# A helical minibinder against OHCU decarboxylase

A tyrosine sat in the middle of a helical patch on the target, the bacterial enzyme 2-oxo-4-hydroxy-4-carboxy-5-ureidoimidazoline (OHCU) decarboxylase, among small nonpolar and charged side chains. A 66-residue minibinder was modelled against this patch, and a script made each new candidate from the best design so far. All structures and effects on binding were computed, not measured.

Target sequence: MRELPRQLSADELAELFEGRSRFVERLAELPDPLDAAFDLVGELPEDELVEALEAHPQIGAKNHSERSAREQGPDEGAAVETELAYLNQVYEEKFGFRFVVFVNRRPKSEIADVLRARLEHTREEELGTAVRELVAIARDRWERP

Starting binder: MADLNAKSRRRFSKFQKLEAEFFDARMEEIRESGGSEEEDEEKAKELKKRLERLRKRTLEVLKARQ

That tyrosine, target Y86, met both binder helices: F15, L18 and E19 on helix 1, and L54 and T58 on helix 2. Target A78 and A79 lay toward one end of the site, and target E93 and K94 toward the other.

## Around the central tyrosine

The first candidate, F15->W/T58->Y, was predicted to bind far worse than the starting design. Binder F15 had rested against target Y86, Q89 and V90, while T58 had hydrogen-bonded to Y86. Enlarging both may have crowded the tyrosine, but the model found no reliable pose in which to check this.

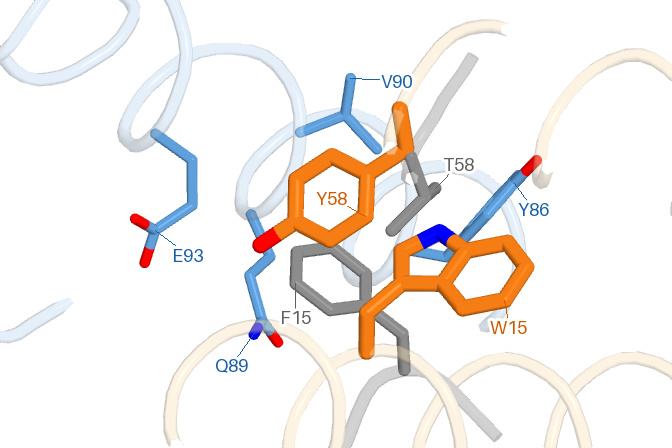
F15->W/T58->Y beside target Y86, Q89, V90 and E93, with old side chains gray, new ones orange and target residues blue. Dashes in these pictures mark polar contacts in a single prediction; the discussion ignores those that don't recur across predictions.

F15->Y alone made the binder much less likely to bind, by the model, and again left its placement uncertain. Tyrosine differs from phenylalanine only by a hydroxyl, so the space beside target Y86 and V90 probably suited a ring with a nonpolar tip.

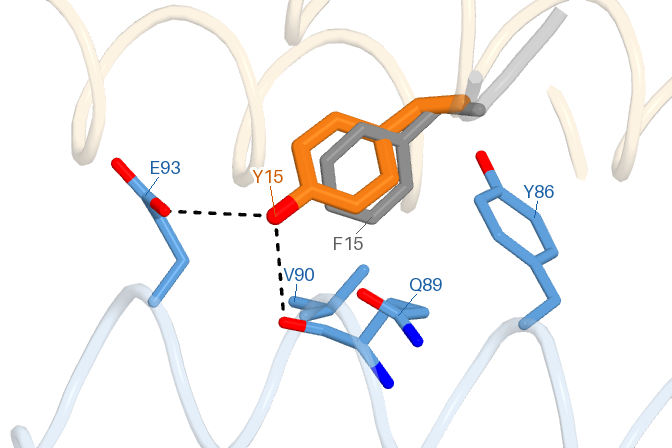
F15->Y near target Y86, Q89, V90 and E93.

L18->V/E29->N, both on helix 1, was expected to hurt greatly. Binder L18 had lain against target A85, Y86 and Q89, and E29 against A79. No dependable complex emerged. The shorter valine may have fallen short of the surface leucine covered, although the asparagine could also have contributed.

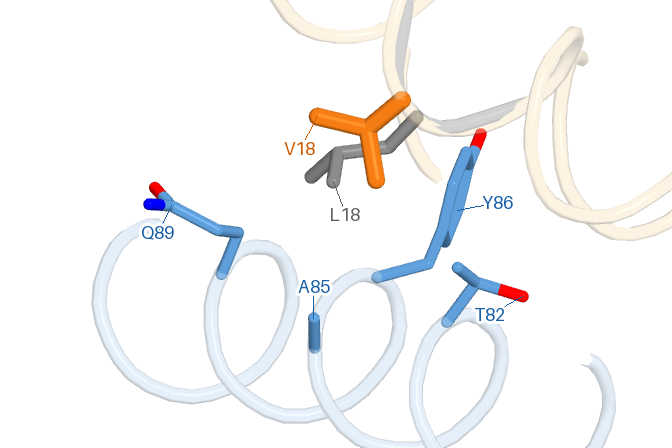
L18->V laid onto the earlier design's pose, with target T82, A85, Y86 and Q89.

## The flank from target A79 to E83

With F22->P/R50->Y/L54->I, predicted binding was far worse. Binder F22 had touched target A79 and E83, R50 had formed a salt bridge with E83, and L54 had contacted Y86. The candidate could not be placed with confidence. Proline, which lacks the backbone hydrogen-bond donor a helix uses, was a plausible cause, but was not tested alone.

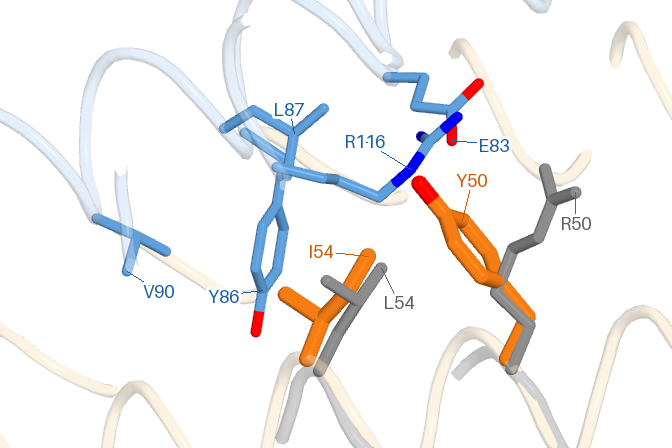
L54->I and R50->Y laid onto the earlier design's pose, among target E83, Y86, L87 and R116.

R26->Y/R50->Y was predicted to bind better and became the best design so far. On helix 2, binder R50 had paired with target E83 while sitting near the like charge of target R116. Y50 hydrogen-bonded to both and lay against E83, perhaps relieving repulsion while keeping a polar link. Binder Y26 kept the contact with target A79, and binder E29 gained a hydrogen bond to that alanine's backbone, so either substitution could have helped.

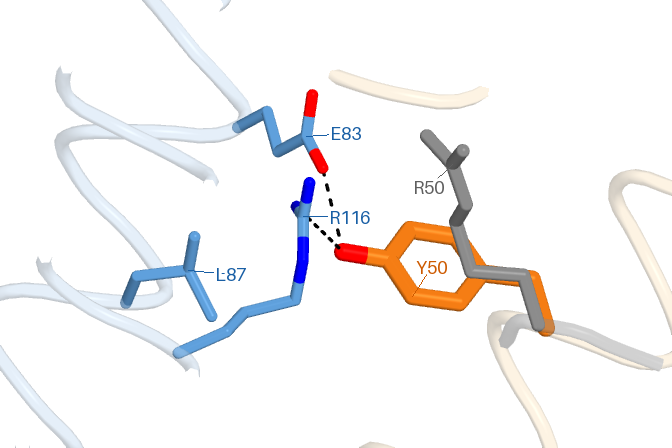
R50->Y with target E83, L87 and R116.

On this new background, L18->I/E21->N was much less likely to bind, by the model, and had no well-defined pose. Binder E21 had only grazed target T82, whereas L18 had covered A85, Y86 and Q89. That pointed tentatively to isoleucine, whose branch near the backbone gives it a different shape from leucine.

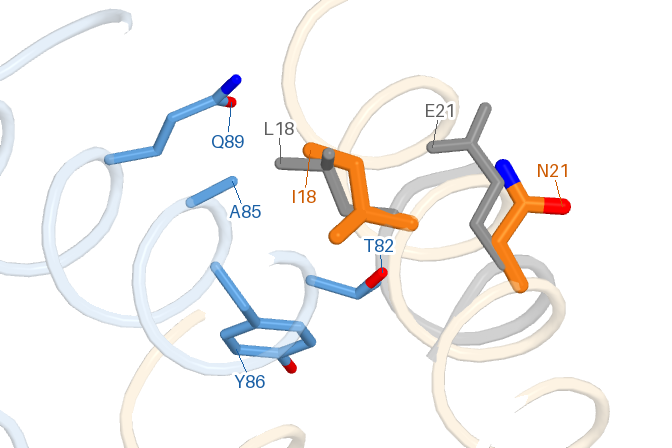
L18->I/E21->N beside target T82, A85, Y86 and Q89.

The model expected R11->H/F22->H/T58->F to hurt severely. Binder R11 had formed a salt bridge with target E93, F22 had spanned A79, T82 and E83, and T58 had hydrogen-bonded to Y86. A mostly neutral histidine is a poor match for either arginine's charge or phenylalanine's nonpolar face, but without a trustworthy pose the cause stayed open.

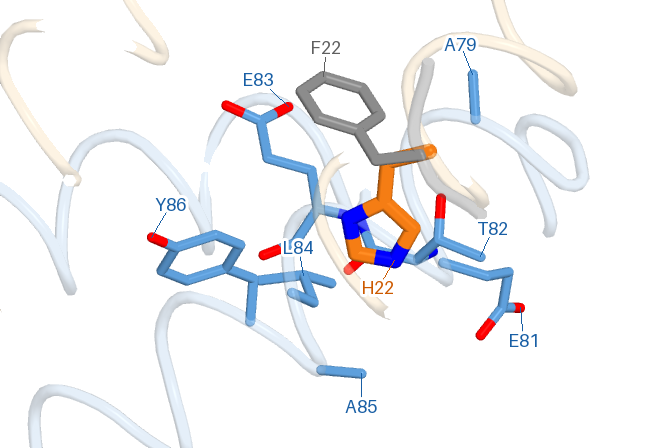
F22->H laid onto the earlier design's pose, near target A79, T82, E83 and Y86.

## Helix 2 beside target K94

T58->W/V61->W was predicted to bind worse. Binder position 58 traded its hydrogen bond to target Y86 for contact with V90 and E93, and position 61 moved from target E93 and K94 to V90 and K94. Some contacts appeared elsewhere, but binder F22, Y26 and E29 all lost interactions with target A79. The bulky rings may have disturbed the fit at the opposite end.

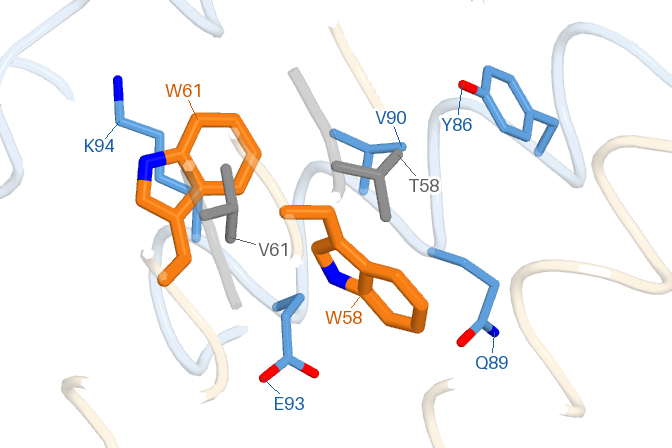
T58->W/V61->W with target Y86, V90, E93 and K94.

The single substitution R57->K was expected to help, and it was carried forward. Like arginine, the binder's lysine formed a salt bridge with target E120, but it also came close to the positive charge of target K94. These contacts did not explain the gain.

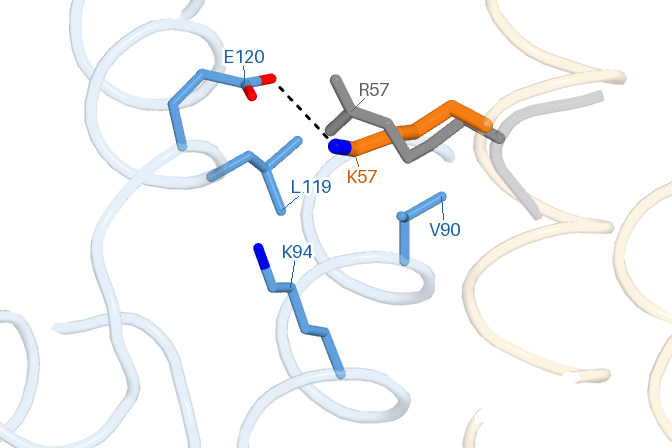
R57->K among target V90, K94, L119 and E120.

## Both helices over target E83 and Y86

L18->K/F22->E/Y50->D left the binder far less likely to bind, by the model, with no settled position on the target. Charges replaced side chains that had covered the surface from target A79 to Q89. Binder F22 and Y50 had both touched target E83, so acids there probably faced repulsion as well as the cost of shedding water.

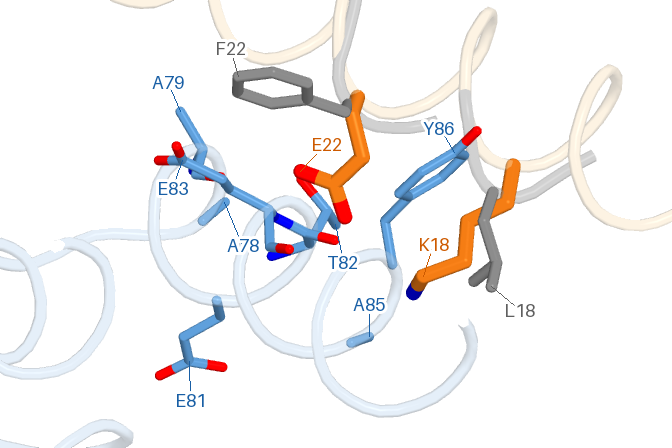
L18->K and F22->E laid onto the earlier design's pose, with target A79, T82, E83, A85 and Y86.

For E19->D/Y50->H/L54->Q, the prediction was much worse binding. Binder Y50 had linked target E83 and R116, whereas H50 merely brushed Y86. Binder D19 and Q54 still touched that tyrosine, but the pose shifted and F22 and Y26 left target A79. Both the lost link and the more polar residue at position 54 may have mattered.

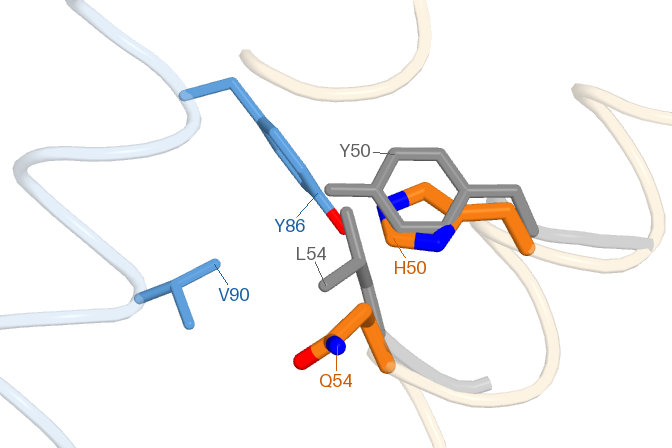
Y50->H and L54->Q near target Y86 and V90, with the old binder laid onto the new pose.

F22->L/A25->T/L62->N was expected to hurt badly. Binder L22 kept target T82 and E83 but no longer reached A79, T25 retained alanine's contacts with A78 and A79, and N62 lost leucine's steady contact with E93. Despite gains elsewhere, binder L18 parted from target A85 and Q89, and E19 from Y86, suggesting a looser fit at the centre.

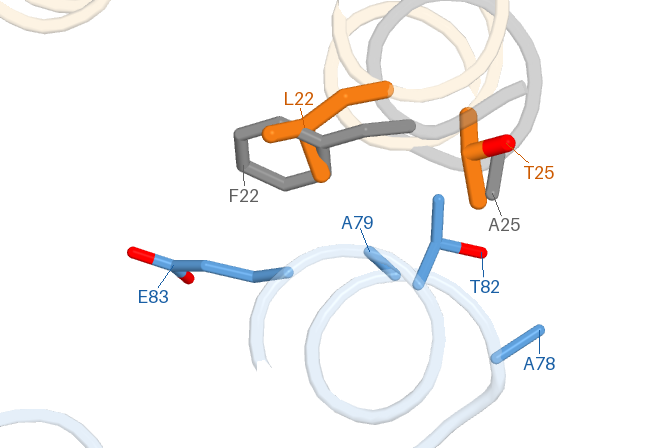
F22->L and A25->T beside target A78, A79, T82 and E83.

The candidate Y50->H/R55->D was predicted to bind far worse and yielded no reliable complex. Binder R55 had hardly met target Y86, so losing the hydrogen bonds from Y50 to target E83 and R116 seemed the likelier cause. An effect of the charge reversal at position 55 could not be excluded.

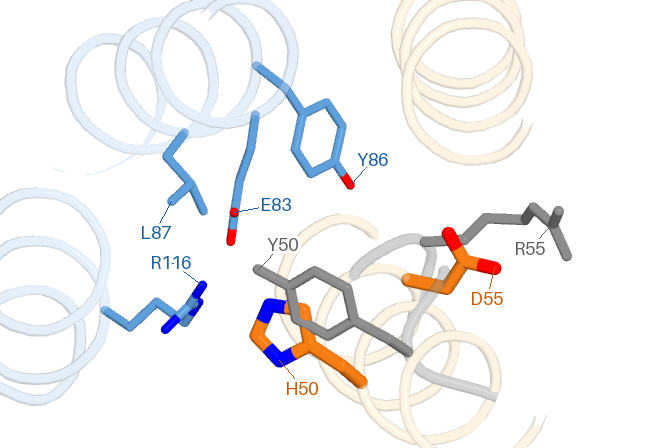
Y50->H/R55->D with target E83, Y86, L87 and R116.

## The surface around target V90 and E93

By the model, R11->M/L54->F was much less likely to bind. Methionine could not replace the salt bridge from binder R11 to target E93, and phenylalanine may have been too large where L54 had met target Y86. The pose was too uncertain to distinguish these explanations.

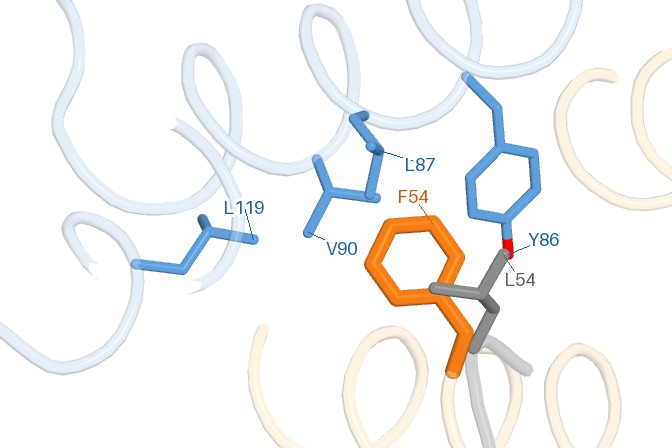
L54->F laid onto the earlier design's pose, among target Y86, L87, V90 and L119.

K45->R/K57->M/V61->A was predicted to bind better and became the best design so far. Binder M57 gave up the salt bridge to target E120 and lay against V90, K94 and L119, plausibly replacing repulsion from K94 with nonpolar packing. Binder A61 kept target E93 but not K94, and position 45 made no lasting contact before or after.

Elsewhere, binder K14 gained a hydrogen bond to target Q89, F15 reached E93 and L51 reached Y86, while binder Y26 left target A79 and T58 lost its bond to Y86. No one substitution could be given the credit.

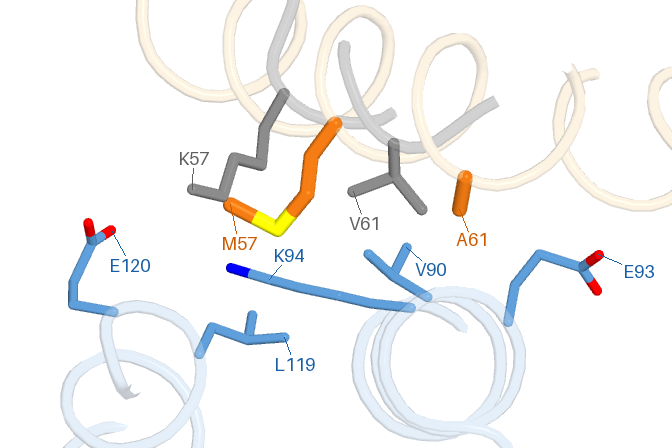
K57->M and V61->A with target V90, E93, K94, L119 and E120.

F15->Y/A25->Y/A61->F was expected to hurt greatly. Binder Y15 hydrogen-bonded to target E93 but lost phenylalanine's contacts with Y86 and V90. Binder Y25 stayed on target A78 and A79, and F61 reached target K94, which M57 no longer touched. The bond from binder K14 to target Q89 also disappeared. Given its earlier result alone, F15->Y was probably part of the cause.

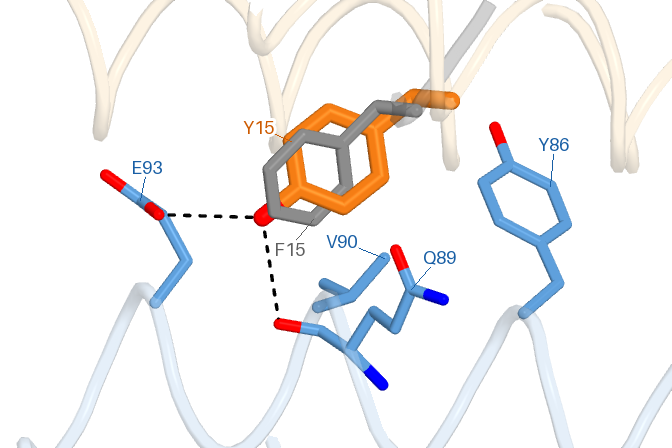
F15->Y beside target Y86, Q89, V90 and E93.

## The whole interface

The best design overall carried R26->Y/K45->R/R50->Y/R57->M/V61->A. It was predicted to bind far better than the start, with a confidently modelled interface.

Final binder: MADLNAKSRRRFSKFQKLEAEFFDAYMEEIRESGGSEEEDEEKARELKKYLERLRKMTLEALKARQ

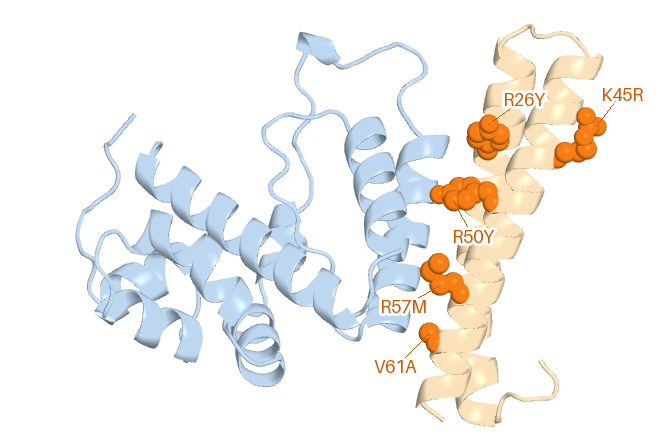
The final complex, with the target pale blue, the binder pale orange and side chains that differ from the start as orange spheres.

The predictions favored nonpolar side chains fitted closely around target Y86: phenylalanine at binder position 15 and leucines at 18 and 54, with F22 extending the cover to target A79, T82 and E83. Where target charges were mixed, the favored designs ended with neutral residues: tyrosine at 50 against target E83 and R116, and methionine at 57 against V90, K94 and L119, accompanied by a small alanine at 61. Polar contacts bordered this core, joining binder R11 and R65 to target E93, K14 to Q89, and R53 to E120.

The clearest thing to avoid was a hydroxyl on the ring at position 15. On evidence from combined substitutions only, the predictions also disfavored β-branched or charged residues at 18, replacement of F22 or L54, histidine or aspartate at 50, and large aromatic rings at 58 and 61.